# A nanobody against a Rhodospirillaceae DUF6898 protein

The target, a DUF6898 domain-containing protein from a Rhodospirillaceae bacterium: MAGDEVQLEEVLFEFIPNGRFVKVIAVDPISRVEIAMVGDRAASIDTLERLAIQKLKYVIAKKRDMRRAGTDNLF

The starting nanobody: QVQLVESGGGLVQAEGSLRLSCLVSGDISGIYTLGWYRQAPGKQREFVARINSADYTKYADSVRGRFTISKDNSKKTLYLQMGSLQPEDTAVYYCRLRTFGAYWGQGTQVTVSS

Backbone model:
């Protein structure tokens, strides 16, 4: 549903090359959720950022859904 | 504590050029985004351009091809080179830093006369 999609405004990125690969770190400064992914060093920066944002949105949505379902509500 | 100070605004004729500067005081090492926003009288503040710590840039469609954002890490300064200026570019231009916090400068006035 459109109202359940995570919306991000500003995302902070870090790129750490390692051989043929690059570690991409993406941070949402509002929720403070951080993810990492490994990408192809030859991929464009736009592609790497898009993929990292997709993963970041997924993780944020999953954390939100766990709170709504009461998964963190053991006390 | 981080402070942002814009300079370089002024009055310029249409089709002219202007270079804005934003001096960043404080430690901004690590992951961040620096950007320019503008606000014309009676309008909402709008995005102009941004550059992140890895030098990736983005521009608003209205300025693409005319404005260039850059930074000089040694001088802790963000720049906006504005070319082909038009009266609709008249606004107060603001520098913004995003880390886990968000910081704004006080703004610098750009006025483009026809």
């Amino acid at each position: 549903m459109a109202g359940d999609e995570v919306q991000l405004e500003e995302v902070l990125f870090e790129f750490i090359p390692n051989g043929r690969f690059v570690k991409v770190i993406a941070v949402d400064p509002i929720s403070r959720v951080e993810i990492a992914m490994v990408g192809d060093r030859a991929a464009s920066i736009d592609t790497l950022e898009r993929l990292a944002i997709q993963k970041l949105k997924y993780v944020i949505a999953k954390k939100r859904d766990m709170r709504r379902a009461g998964t963190d509500n053991l006390f | 504590q981080v402070q942002l100070v814009e300079s370089g605004g002024g009055l310029v004729q249409a089709e002219g050029s202007l270079r804005l500067s934003c001096l960043v005081s404080g430690d901004i090492s690590g992951i961040y985004t620096l950007g320019w926003y503008r606000q014309a009288p009676g309008k909402q503040r709008e995005f102009v351009a941004r550059i992140n710590s890895a030098d990736y840039t983005k521009y608003a469609d209205s300025v693409r091809g005319r404005f260039t954002i850059s930074k000089d890490n040694s001088k802790k300064t963000l720049y906006l080179q504005m070319g082909s200026l038009q009266p609709e570019d008249t606004a107060v231009y603001y520098c913004r830093l995003r880390t886990f916090g968000a910081y704004w400068g006080q703004g610098t006035q750009v006025t483009v006369s026809s």

The site centres on a target strand running through Leu12, Phe13, Glu14 and Phe15, with Glu10 and Pro29 in nearby loops and Ile45 and Glu49 on a helix. Initially, nanobody Ile31 (CDR1) lies against the strand and Tyr56 (CDR2) against Ile45. In CDR3, Arg96 and Arg98 form salt bridges with target Glu10, while Phe100 rests on target Val27, Pro29 and Arg32.

Numbering is sequential along each chain, not by an antibody scheme. All mutations are in the nanobody, and each mutant is compared with the baseline, the best design so far. Every structure and every gain, loss or tie described here is computed, not measured.

## Arg98Glu

Arg98Glu is predicted to weaken binding. The arginine pairs with target Glu10 and lies against Leu12 and Pro29, whereas the mutant cannot be placed reliably. Replacing charge attraction with repulsion is a likely cause.

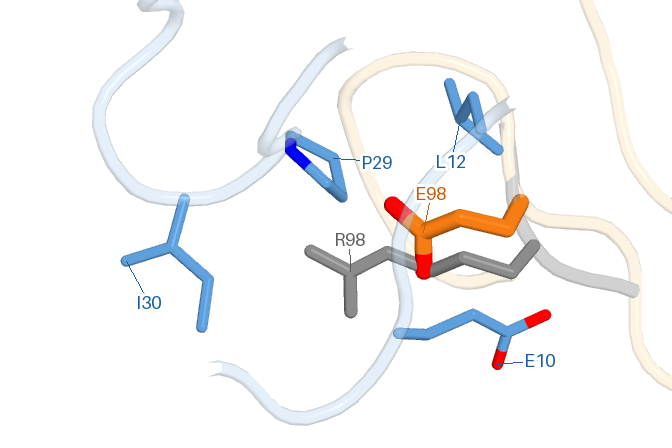
Arg98Glu near target Glu10, Leu12 and Pro29, with the old side chain gray, the new one orange and target residues blue. Only one of the repeated predictions is pictured each time, with dashes for its possible hydrogen bonds; the text goes by what most predictions agree on, which may be fewer bonds.

## Tyr56Lys

The Tyr56Lys mutant scores below the baseline. Tyrosine rests on target Ile45, but lysine yields no dependable binding model. A flexible, charged chain may be a poor partner for that nonpolar surface.

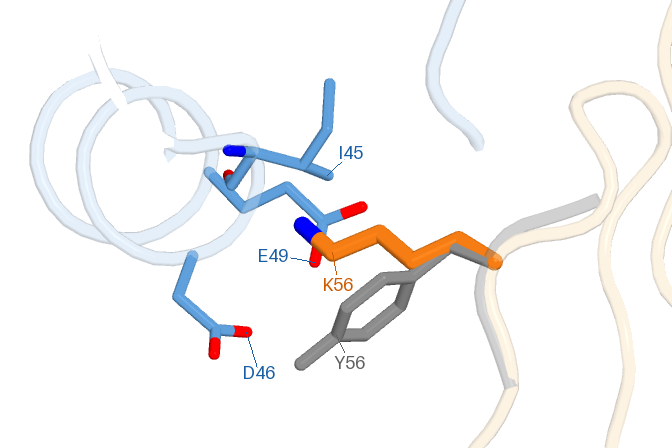
Tyr56Lys, laid onto the earlier design's pose, near target Ile45, Asp46 and Glu49.

## Thr33Asn

With Thr33Asn in CDR1, computed binding goes up. Threonine only grazes target Val11 and Leu12. Asparagine hydrogen-bonds to Glu10 and the Val11 backbone and packs against Glu10 and Leu12, probably because its amide reaches farther than the threonine hydroxyl. This mutant becomes the baseline.

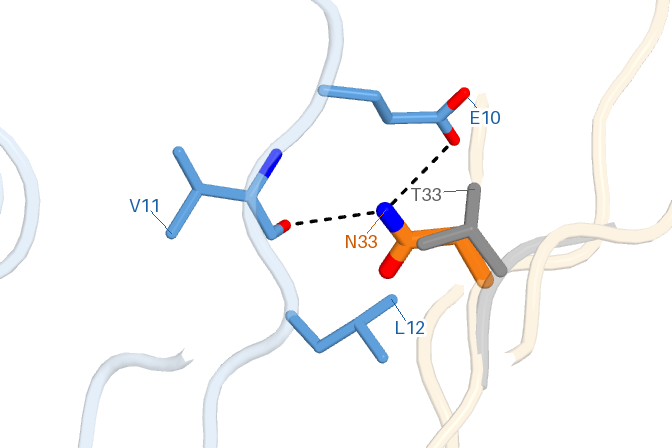
Thr33Asn beside target Glu10, Val11 and Leu12.

## Asn33Val

Asn33Val is predicted to be severely damaging. No trustworthy pose emerges, and a valine side chain cannot supply asparagine's hydrogen bonds to target Glu10 and Val11. The position appears to need a polar group, and Asn33 stays.

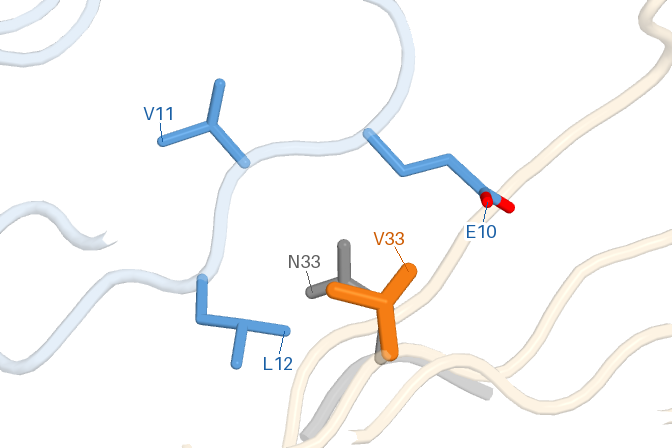
Asn33Val beside target Glu10, Val11 and Leu12.

## Asn52Gln and Thr99Ile

Together, Asn52Gln and Thr99Ile are predicted to be tolerated, with essentially no change. Asn52 sits loosely near target Phe13, Phe15 and Glu49; the longer glutamine hydrogen-bonds to the Phe13 backbone and packs on Phe15. Ile99, like threonine, only brushes target Leu12 and Pro29. Nanobody Asn33 and Ser53 gain bonds to the strand backbone and Ile31 reaches target Ile25, but Phe100 leaves target Val27. The added contacts bring no net benefit, and neither mutation is kept.

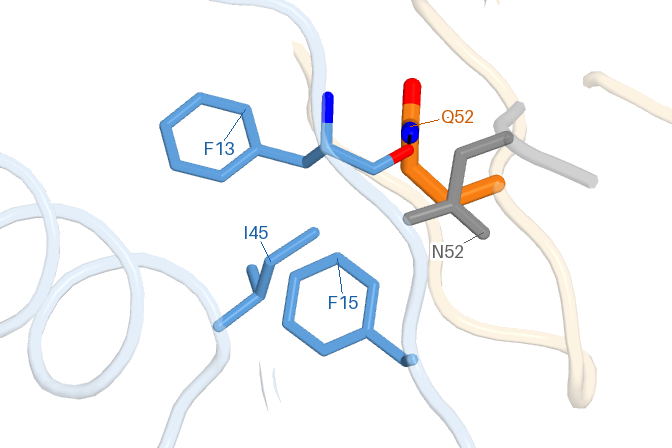
Asn52Gln near target Phe13, Phe15 and Ile45, with the old binder laid onto the new pose.

## Ala54Ser

Ala54Ser in CDR2 is predicted to strengthen binding. Alanine hardly meets target Phe15, while serine packs against it and hydrogen-bonds to its backbone. The small polar residue plausibly satisfies an exposed strand edge. Ser54 joins Asn33 in the baseline.

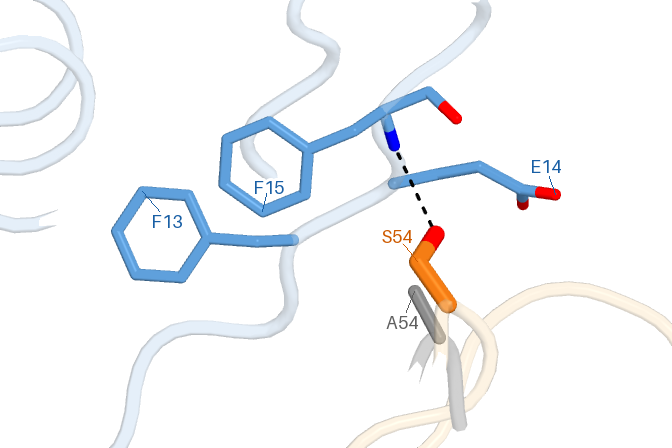
Ala54Ser beside target Phe13, Glu14 and Phe15.

## Asn52Ala and Tyr56Phe

The mutant combining Asn52Ala and Tyr56Phe scores far below the baseline. Position 52 remains marginal, and Phe56 covers target Phe15 and Ile45, as tyrosine now does. Nanobody Ser53 gains a hydrogen bond to target Glu14, but Ser54 loses its bond to the Phe15 backbone. That loss may contribute, though neither mutation can be singled out.

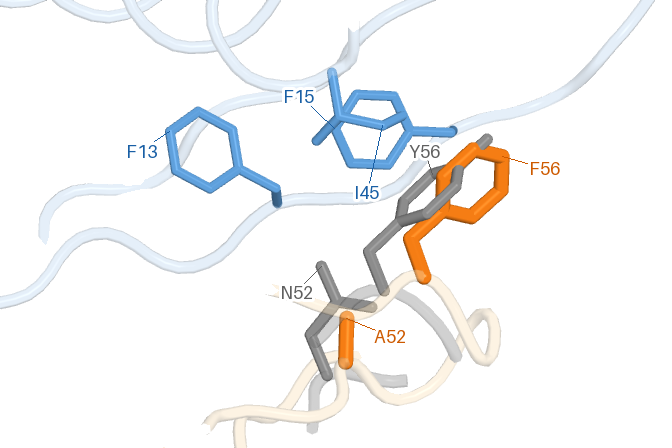
Asn52Ala and Tyr56Phe near target Phe13, Phe15 and Ile45.

## Asn52Leu and Arg96Met

Computed binding goes down sharply with Asn52Leu and Arg96Met. Leucine packs on target Phe13 and Phe15, which asparagine only skims, but neutral methionine gives up the Glu10 salt bridge. The Ser54 bond to the target backbone also disappears again. Extra nonpolar contact seemingly cannot repay these polar losses.

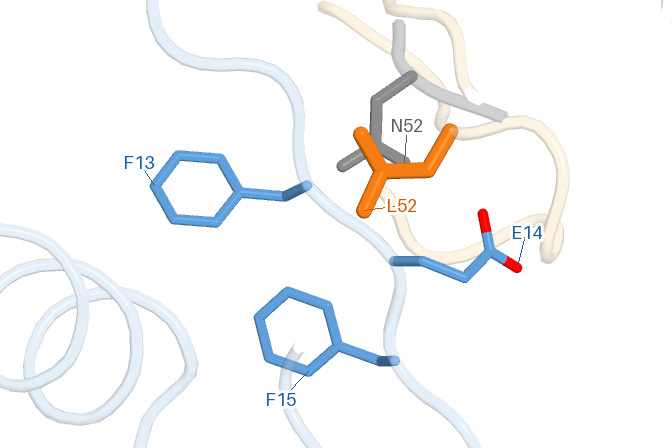
Asn52Leu beside target Phe13, Glu14 and Phe15.

## Ser54Tyr and Tyr56Gly

Pairing Ser54Tyr with Tyr56Gly is predicted to weaken binding. Tyr54 keeps serine's packing and backbone hydrogen bond at target Phe15. Gly56, however, has no side chain to replace the ring on Phe15 and Ile45, which makes it the likelier cause.

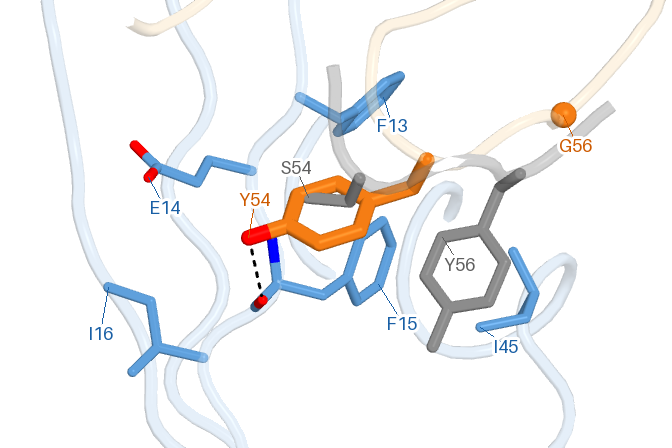
Ser54Tyr and Tyr56Gly near target Phe13, Phe15 and Ile45.

## Ile31Gly and Arg98Tyr

The mutant carrying Ile31Gly and Arg98Tyr is predicted to bind worse. Glycine trades packing on target Leu12, Phe13, Glu14 and Val27 for a hydrogen bond from its backbone to Glu14. Arg98 has no salt bridge in this baseline, and tyrosine keeps its contacts with target Glu10 and Pro29 but misses Leu12. Nanobody Ser53 gains a bond to the Phe13 backbone as Asn33 loses its bond to Val11. Both mutations withdraw from target Leu12, a possible reason for the decline.

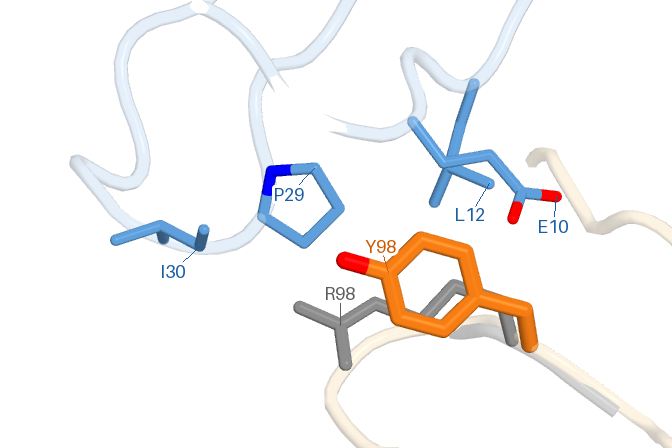
Arg98Tyr near target Glu10, Leu12 and Pro29.

## Ser53Asn

Ser53Asn is predicted to be damaging. Serine lightly touches target Phe13, and asparagine adds only a glancing contact with Glu14. These contacts do not explain the result.

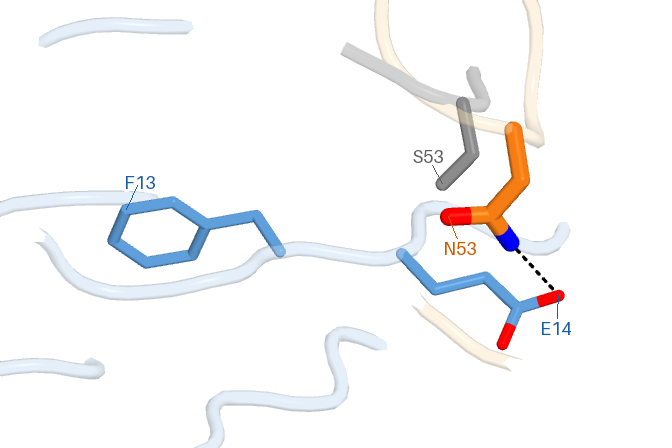
Ser53Asn beside target Phe13 and Glu14.

## Tyr56Arg

With Tyr56Arg, computed binding goes down, although arginine still lies against target Phe15 and Ile45. Taken with lysine, this suggests that the nonpolar patch disfavors long, positively charged side chains.

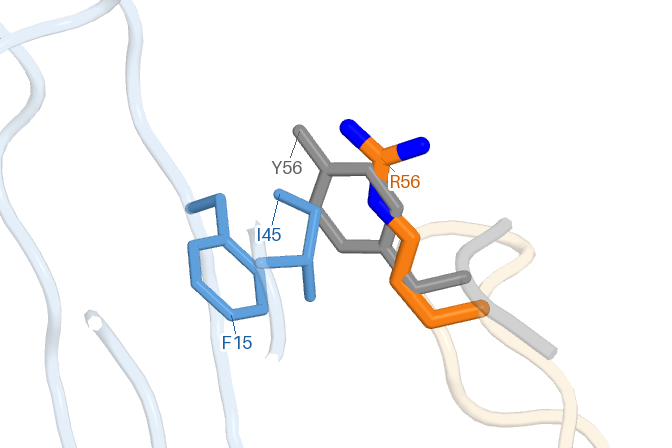
Tyr56Arg against target Phe15 and Ile45.

## Tyr32Glu

Tyr32Glu in CDR1 scores below the baseline. Both residues make only faint contact with target Leu12, leaving the cause unclear. Added negative charge near an acidic site is one possibility.

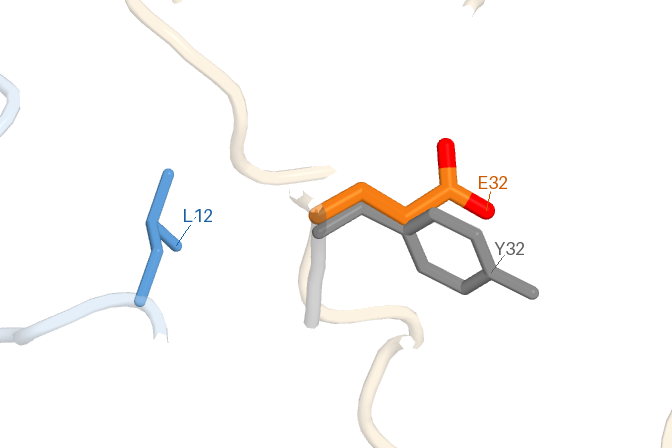
Tyr32Glu near target Leu12.

## Ile31Pro and Tyr56His

The combination of Ile31Pro and Tyr56His is predicted to be advantageous. Proline keeps isoleucine's packing on target Leu12, Phe13 and Glu14, though not Val27, and histidine keeps a ring on Phe15 and Ile45. Nanobody Ser53 gains a hydrogen bond to the Phe13 backbone while Asn33 loses its bond to Val11. The same exchange accompanies the lower-scoring Gly31 mutant, so it is not sufficient. Proline may stiffen CDR1 while preserving packing, but the two contributions cannot be separated. Both mutations enter the baseline.

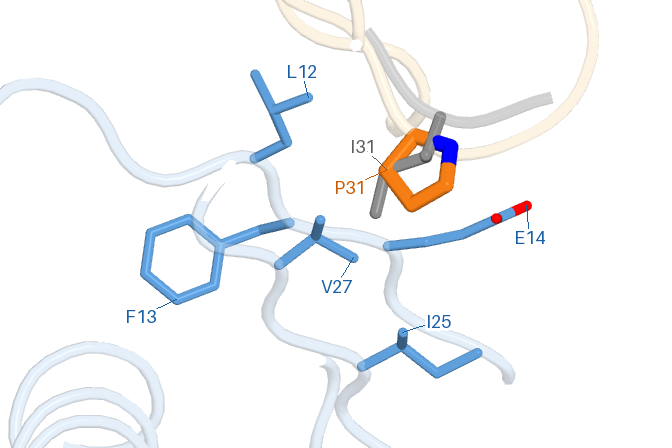
Ile31Pro near target Leu12, Phe13, Glu14 and Val27.

## Asn33Ser and Arg96Tyr

Asn33Ser with Arg96Tyr is predicted to weaken binding greatly. Both new residues hydrogen-bond to target Glu10, but serine loses asparagine's packing on Leu12 and tyrosine cannot form arginine's salt bridge. Hydrogen bonds to Glu10 alone appear insufficient.

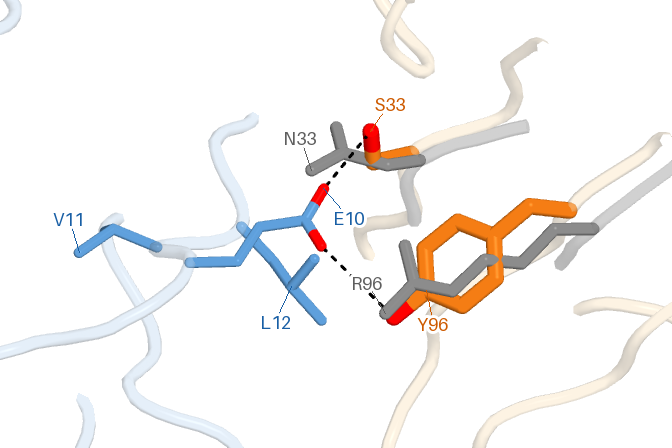
Asn33Ser and Arg96Tyr beside target Glu10, Val11 and Leu12.

## Asn52Asp

The Asn52Asp mutant is predicted to bind worse. Asparagine merely brushes target Phe13, whereas aspartate puts a negative charge close to target Glu49. Since the two side chains are similar in shape, repulsion is the probable explanation.

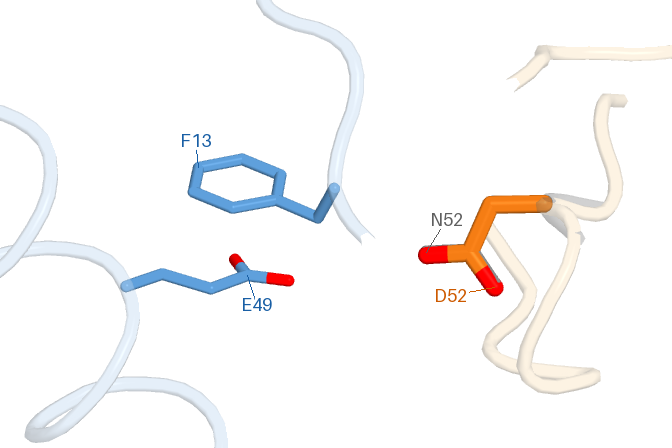
Asn52Asp near target Phe13 and Glu49.

## The resulting design and the target's preferences

The best design carries Ile31Pro, Thr33Asn, Ala54Ser and Tyr56His. It scores far above the starting nanobody, and its interface is modelled with confidence.

Its sequence: QVQLVESGGGLVQAEGSLRLSCLVSGDISGPYNLGWYRQAPGKQREFVARINSSDHTKYADSVRGRFTISKDNSKKTLYLQMGSLQPEDTAVYYCRLRTFGAYWGQGTQVTVSS

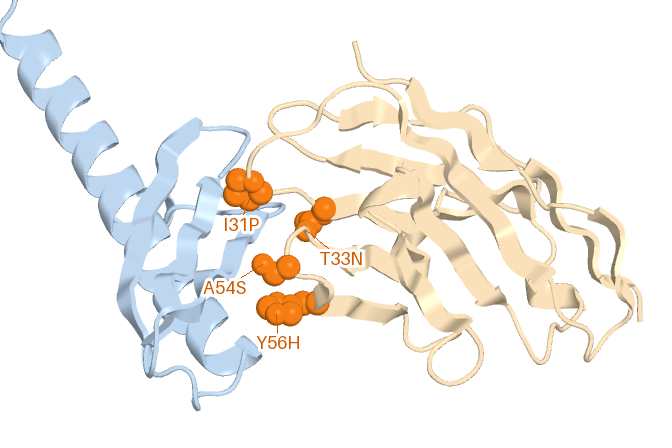
The final complex, with the target pale blue, the nanobody pale orange and side chains that differ from the start as orange spheres.

Around target Glu10, the predictions favor nanobody Arg96 for its salt bridge and Asn33 for a hydrogen bond combined with packing on Leu12. Arg98 spans target Glu10, Leu12 and Pro29, and Phe100, never varied, covers target Val27, Pro29 and Arg32.

Along the target strand, they favor a nonpolar residue at nanobody position 31 and serines at 53 and 54 that bond to the backbone of Phe13 and Phe15. The target's Phe15 and Ile45 patch appears to suit a ring at position 56, with histidine alongside Pro31 faring best.

The predictions argue against acidic residues at nanobody positions 32, 52 and 98, valine at 33, asparagine at 53, and lysine or arginine at 56. Mutants that remove Arg96 or put a nonpolar residue at 52 also fare badly, though each carries a second mutation.